Client: The target is a bacterial thiamine pyrophosphate enzyme TPP-binding domain-containing protein. The site is a patch of helices and neighbouring loops, and the binder is a nanobody.

Target sequence: MNRVEALEIWAKYRGDSPAVTGPSFGGRVLYAIAHRPATIYNMELGYPTAVCLGLALSLPSQRVYAVEGDGSMLAGLATLTTIGRYQPENLVILVIDNRAYVTTGSIPSATSAGTDLVAIAKGAGIAEAHRTTDPAELDRVMARAATEKGPFFIVASIEQEDMRAVGKSAAMPFDIVESSIRFRRTLEDRGLVPPIWAV

Starting nanobody: QVQLVESGGGVVQPGRSLRLSCAASGFTFDDAYIGWYRQAPGKQRELVASIIVTINYINYADSVKGRFTISRDNSKNTMYLQMNSLKPEDTAVYYCATKEYPDGGIYDYWGQGTQVTVSS

The two are predicted to dock like this:
């Protein structure tokens, strides 16, 4: 399964729901294939799931989606124990596992050495923890995650990518500050949060 | 308005080649996410090949890798799918698709599809 296949499937089920993405390349791909206004892009390494936990607890009428790389999830593992404690039924976590930090010179992550993120999530008390390796398998799990009581923790195993032909940086269309402001404005327009000055 | 028109489908023997074309109007391929999709009878539509033009990020489904090539010709505003070493499993309706980046939304544009049949 490649990154685009995984993110297209995820986007089909995410719809217009609030979402938070991790650092630059994954966010750039998502922006290119399936941008939605209620998206925070370029969230700091280790934080997309933690921010989505807060959003899920604060917005119980909304299904909230986090998208992280395996390295970002490893940096924020402690959050899984808090998710296990609170059991936010409206939280869906997707981890794109490529076994390396490709944008940082392909530094191996712990998942390349045998770390099992699904087993860790189950051990933290997340019952709906799934590993998926092909598009049909991911589609079936995402279909359940979009409608059933969570939390859902889903790992999409993707192939190693050949970055030699990929263009050097184009500027991200939104940094974390701009995307967070646009995200808040979108939730205001939907009547989900008060105007920023009203608090 | 975006319009996409596929052509180049047909009936071919296994091992032969076809070249699909997708002509666009109301849209240019310069800044696009562009893809070819296929749907076999009784199956879900699947991604075959894609390109994110701004970063030259090209992906292929495992089933077609090394046999199919996505390309484009900006002077003709046309996207192509070169399909080599065709197999009976490649039999499907093939669609071209594109997505734009409008402020405040995401939308999909699809062609009407072109039939590819690979049989003896």
């Amino acid at each position: 399964m490649n990154r685009v296949e995984a993110l297209e499937i995820w986007a089909k089920y995410r719809g217009d729901s609030p979402a938070v993405t991790g650092p630059s390349f994954g966010g750039r791909v998502l922006y290119a294939i399936a941008h939605r206004p209620a998206t925070i892009y370029n969230m700091e390494l280790g934080y997309p799931t933690a921010v989505c936990l807060g959003l899920a607890l604060s917005l119980p009428s909304q299904r909230v989606y986090a998208v992280e790389g395996d390295g970002s999830m490893l940096a924020g593992l402690a959050t899984l124990t808090t998710i296990g404690r609170y059991q936010p039924e409206n939280l869906v976590i997707l981890v794109i596992d490529n076994r390396a930090y490709v944008t940082t010179g392909s530094i191996p992550s712990a998942t390349s050495a045998g770390t099992d993120l699904v087993a860790i999530a189950k051990g933290a008390g997340i019952a709906e923890a799934h590993r998926t390796t092909d598009p049909a398998e991911l589609d079936r799990v995402m279909a359940r995650a979009a409608t059933e009581k969570g939390p859902f923790f889903i790992v999409a195993s993707i192939e190693q990518e050949d970055m030699r032909a990929v263009g050097k940086s184009a500027a991200m269309p939104f940094d974390i500050v701009e995307s967070s402001i646009r995200f808040r404005r979108t939730l205001e327009d939907r009547g989900l949060v008060p105007p920023i000055w009203a608090v | 308005q975006v319009q996409l028109v596929e052509s180049g489908g047909g009936v071919v023997q296994p091992g032969r080649s076809l070249r699909l074309s997708c002509a666009a109007s109301g849209f240019t391929f310069d800044d696009a996410y562009i893809g070819w999709y296929r749907q076999a009878p009784g199956k879900q539509r699947e991604l075959v090949a894609s390109i994110i033009v701004t970063i030259n990020y090209i992906n292929y489904a495992d089933s077609v890798k090394g046999r199919f090539t996505i390309s484009r010709d900006n002077s003709k505003n046309t996207m192509y799918l070169q399909m080599n070493s065709l197999k009976p499993e490649d039999t499907a309706v093939y669609y071209c698709a594109t997505k734009e980046y409008p402020d405040g939304g995401i939308y999909d544009y699809w062609g009407q599809g072109t039939q590819v049949t690979v049989s003896s």

How do they meet?

Consultant: Every structure and every verdict on binding here is computed, not measured. Numbering is sequential, with no antibody scheme. The binder's Y33, I52 and Y57 cover a hydrophobic patch formed by target V4, F25, V29, A32 and I33. CDR3 lies along target Y31 to R36, while the framework reaches target N2, E8 and E159.

Client: Round one makes the substitutions S50Y in CDR2 and K99R and I106V in CDR3. What happens?

Consultant: It scores far below the start. Originally, S50 grazes target V4, K99 hydrogen-bonds to the target's I33 backbone, and I106 rests on target A34 and R36. The variant has no reliable pose, so the cause stays open.

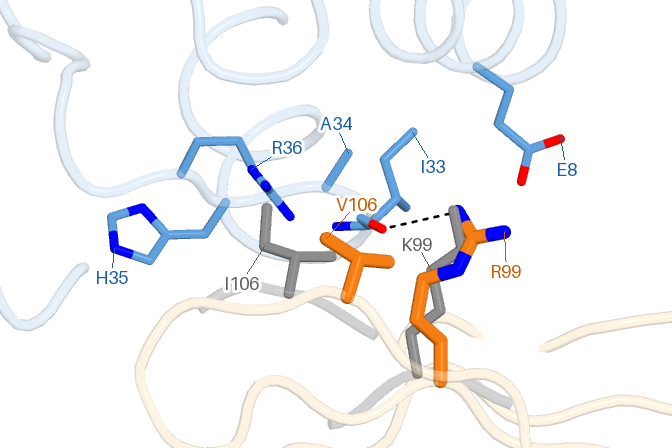
I106V and K99R near target E8 and I33 to R36, with old side chains gray, new ones orange and target residues blue. The close-ups each come from a single predicted structure, whose polar contacts are dashed; a bond that most other predictions lack is treated as absent in the text.

Client: And Y57F in CDR2 with Y101D in CDR3?

Consultant: The pair comes out behind the start in the prediction. F57 keeps most of the packing but lacks the hydroxyl that bonds to target E161. D101 gives up tyrosine's contacts with target Y31 and A32. Either loss could matter.

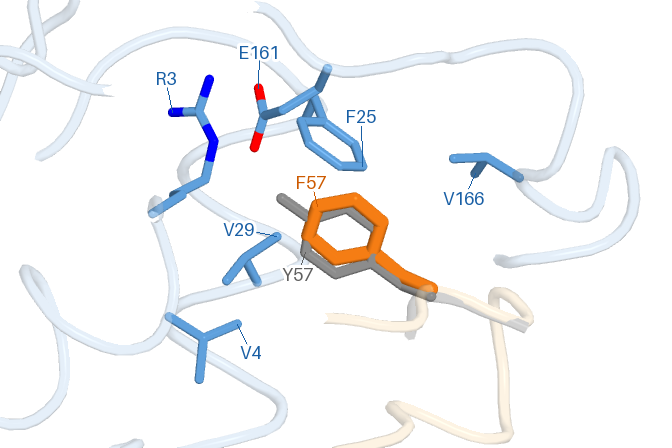
Y57F among target V4, F25, V29, E161 and V166.

Client: What about Y57A with G104W in CDR3?

Consultant: That scores below the start. Alanine loses the ring's contacts, and the pose shifts. W104 gains packing against target H35, P37 and F174, among others, but CDR2 loses its hydrogen bonds to target A165 and G167. The new surface apparently fails to repay those losses.

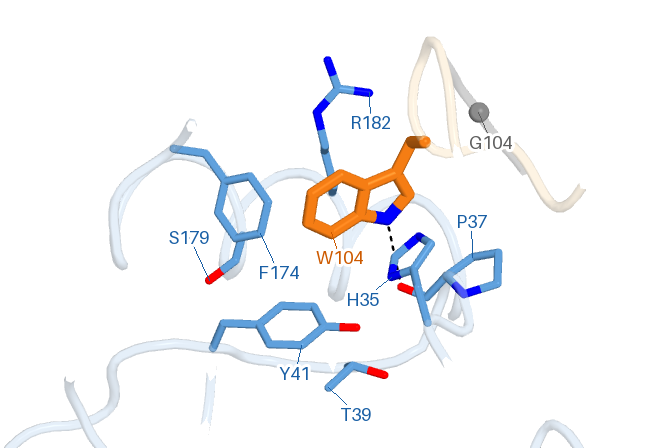
G104W near target H35, P37, Y41 and F174, with the old binder laid onto the new pose.

Client: Y33I in CDR1, N59R in CDR2 and I106L?

Consultant: The prediction puts these far behind the start, with no dependable placement. Before, Y33 hydrogen-bonds to target E8, which an isoleucine side chain cannot do, and N59 fits against target N2 and V4. No single substitution can be blamed.

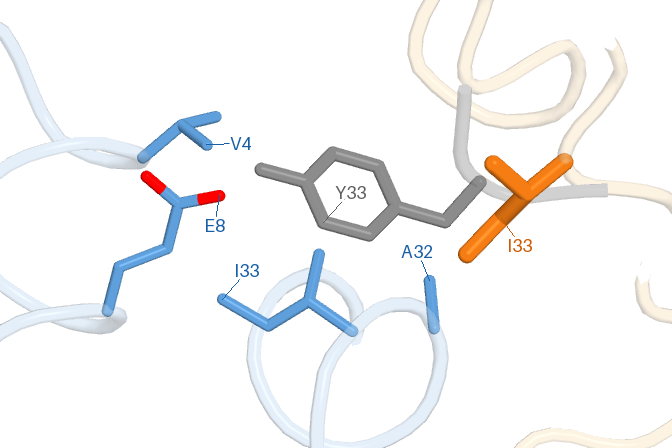
Y33I beside target V4, E8, A32 and I33.

Client: How do Y57I, N59Y and Y101G fare?

Consultant: They score far below the start. Two rings that lie against the target helices disappear, and a bulky one replaces the asparagine beside target N2. That may spoil the fit, though the pose is too uncertain to tell.

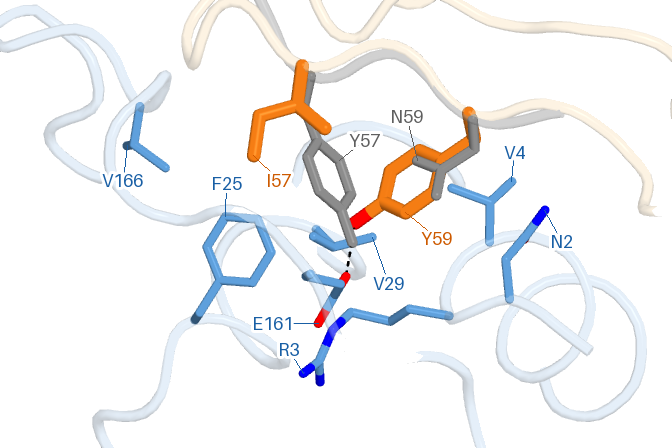
Y57I and N59Y with target N2, V4, F25, V29 and E161.

Client: Y33H, Y101F and I106Y?

Consultant: This set comes out far behind in the prediction, so the start remains the running best. Phenylalanine lacks the hydroxyl that Y101 offers the target's A32 backbone, and the other substitutions reshape side chains touching target E8 and A34. The new contacts cannot be placed reliably.

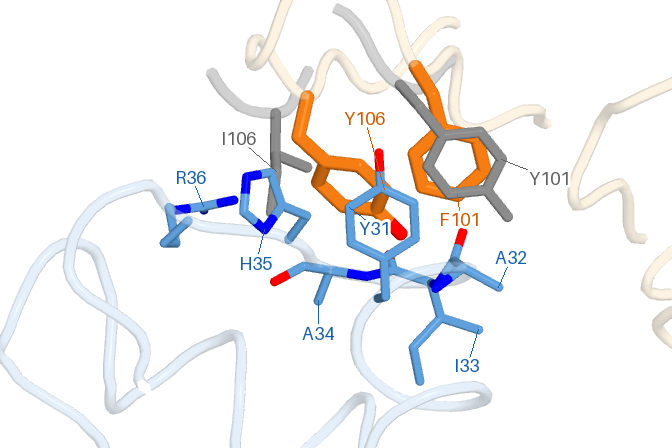
Y101F and I106Y along target Y31 to R36, with the variant laid onto the earlier pose.

Client: What of I55S in CDR2 with G105H in CDR3?

Consultant: It scores below the running best. S55 keeps the backbone hydrogen bond to target G167, and H105 finds no lasting partner. Binder T54 gains a bond to target S169, but contacts from binder I52, N56 and Y57 to target I33, A165 and V4, respectively, disappear, perhaps outweighing it.

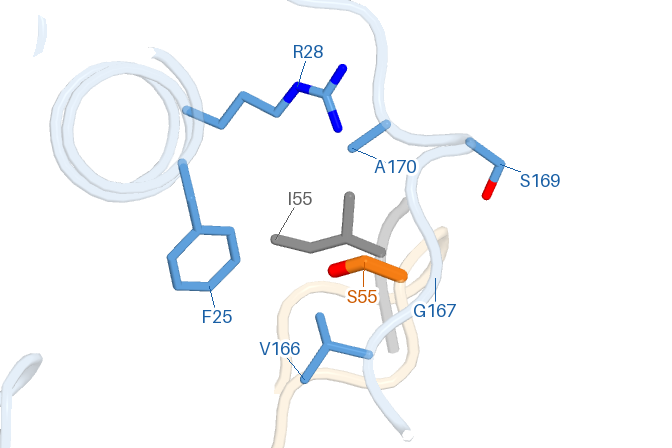
I55S near target V166, G167 and S169.

Client: And D30R alone, in CDR1?

Consultant: It comes out ahead in the prediction and becomes the running best. Neither residue steadily touches the target, and binder I52 loses contact with target I33, so contacts don't explain the gain. A longer-range effect of reversing the charge is possible.

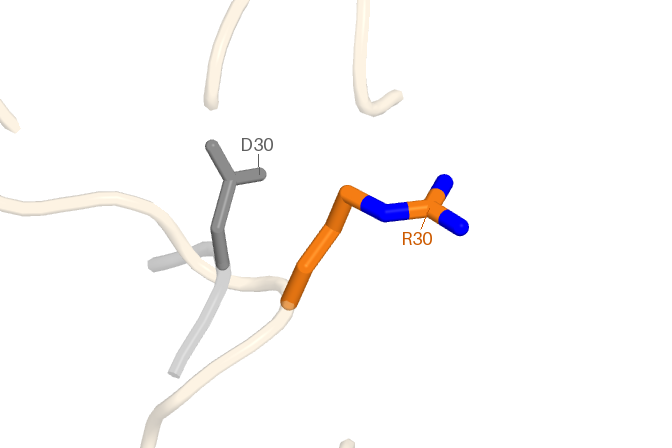
D30R, with no target residue close enough to draw.

Client: Keeping R30, what do I34V in CDR1 and P102E in CDR3 do?

Consultant: They score above the running best, and both carry forward. Neither position engages the target, before or after. However, binder I106 trades packing on target R36 for I33 and H35, adding a backbone hydrogen bond to H35, while binder Y33 and Y101 each lose a hydrogen bond. Removing proline may let CDR3 settle differently, but its effect isn't isolated.

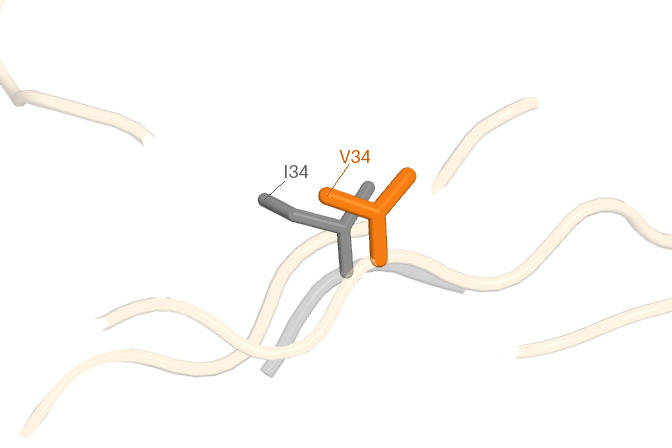
I34V, with no target residue within drawing range.

Client: Next, G104P, I106L and Y107G, all in CDR3?

Consultant: In the prediction they come out behind the running best. The backbone bond from G104 to target H35 goes, and proline only brushes the surface. L106 loses isoleucine's hold on target I33 to R36, and G107 has no ring to lay against target R36. The loop seems to lose its close fit.

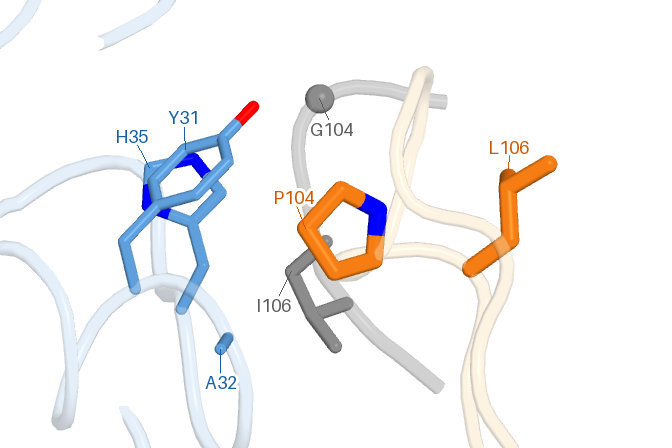
I106L and G104P near target Y31, A32 and H35, with the old binder laid onto the new pose.

Client: Y33H with Y101V?

Consultant: This round scores below the running best. H33 still touches target I33, but both it and binder Y57 lose target V4. V101 packs against target Y31, A32 and H35, and binder D103 gains a salt bridge to target R182, while binder I106 loosens. Covering target V4 may matter more than those additions.

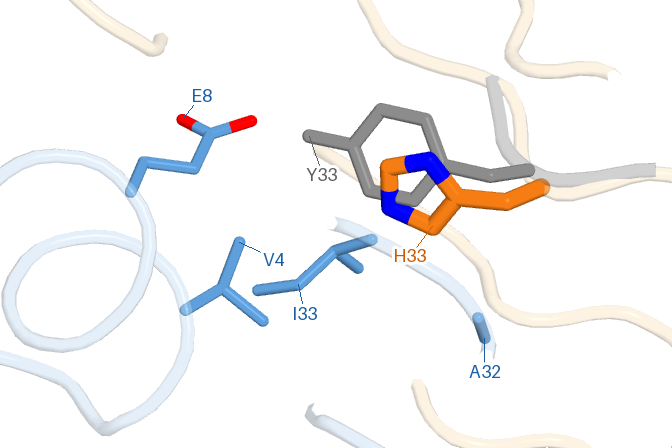
Y33H facing target V4, E8, A32 and I33.

Client: K99F by itself?

Consultant: It falls far behind the running best in the prediction, leaving no trustworthy pose. In the running best, K99 forms a salt bridge with target E8, packs against target I33 and hydrogen-bonds to its backbone. Phenylalanine can make neither polar interaction, which probably explains the drop.

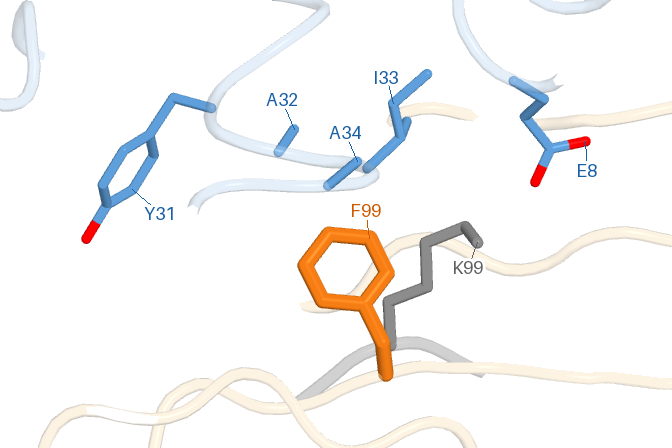
K99F near target E8 and I33, with the variant laid onto the earlier pose.

Client: What about K99R with I52V in CDR2?

Consultant: They score far below the running best, and the pose is unresolved. Arginine keeps the charge facing target E8 but has a broader tip, while valine shortens the side chain resting on target V29 and A32. Either could upset a snug fit.

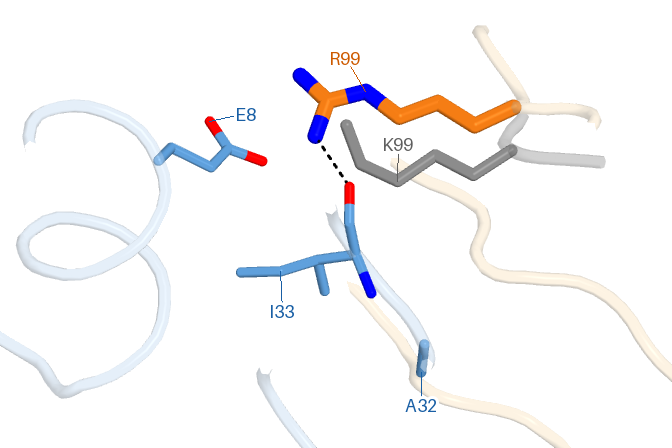
K99R beside target E8, A32 and I33.

Client: I52V and T54S in CDR2, plus E100I in CDR3?

Consultant: The trio comes out far behind the running best in the prediction, with no credible pose. Beforehand, T54 bonds through its backbone to target S169, and E100 has no stable contact. I52V is shared with the previous round, making it a suspect, though it never appears alone.

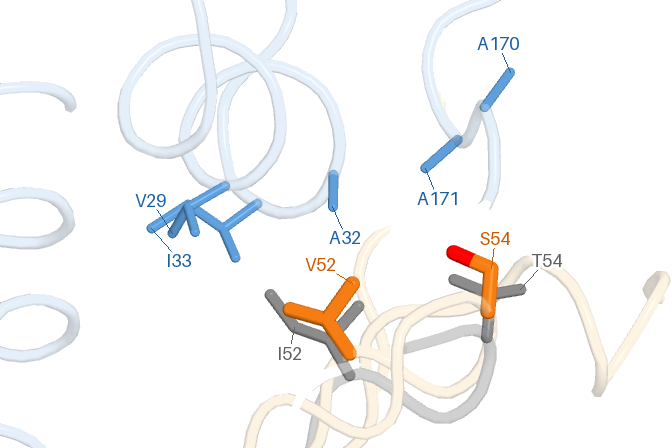
I52V and T54S near target V29, A32, I33 and A171.

Client: T54S with Y107D?

Consultant: That scores below the running best. Position 54 loses its bond to target S169. Aspartate might be expected to attract target R36, yet it makes no steady contact where tyrosine packs, suggesting that the ring suits this spot better.

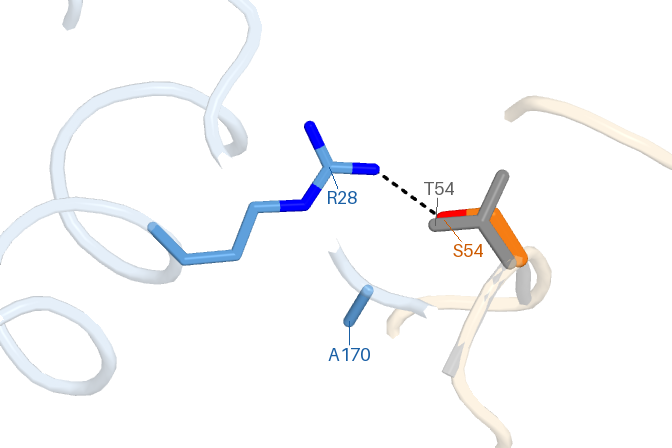
T54S with target R28 and A170.

Client: And A32G in CDR1, T54S, and D103N in CDR3?

Consultant: These come out ahead of the running best in the prediction, and all are kept. Here S54 retains the backbone bond to target S169. Binder positions 32 and 103 have no steady contact before or after, so the contacts leave this gain unexplained.

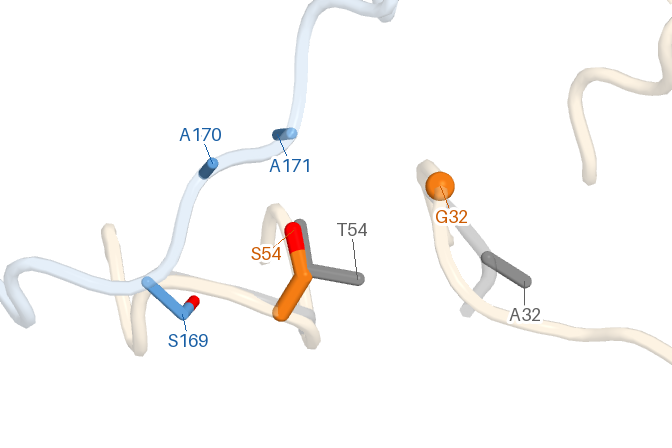
T54S and A32G with target S169, A170 and A171.

Client: Which design is best overall?

Consultant: That one, carrying D30R, A32G, I34V, T54S, P102E and D103N. It scores far above the start, with a confident predicted interface.

Final sequence: QVQLVESGGGVVQPGRSLRLSCAASGFTFRDGYVGWYRQAPGKQRELVASIIVSINYINYADSVKGRFTISRDNSKNTMYLQMNSLKPEDTAVYYCATKEYENGGIYDYWGQGTQVTVSS

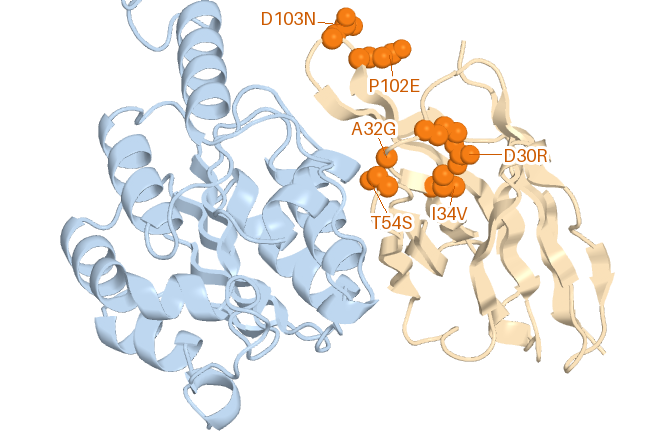
The whole final complex, with the target pale blue, the binder pale orange and side chains that differ from the start as orange spheres.

Client: So what does this target want from a binder?

Consultant: The predictions favor a hydrophobic centre with well-placed polar groups. The binder's Y33, I52 and Y57 cover the helical patch around target V4, V29 and I33, with the Y57 hydroxyl reaching target E161. Lysine at binder position 99 links target E8 and the I33 backbone.

At the edges, they favor backbone hydrogen bonds from binder S54 and I55 to target S169 and G167, and from a small G104 and a branched I106 to target H35, with an aromatic Y107 against target R36. Framework Y37 and K65 supply polar partners for target E8 and E159.

They disfavor phenylalanine at binder position 99 most clearly. Every combination replacing binder Y33, I52, Y57, K99, Y101, I106 or Y107 also falls behind, although the blame there cannot be divided. The predicted gains come from preserving those side chains and adjusting nearby positions whose side chains make no steady contact with the target.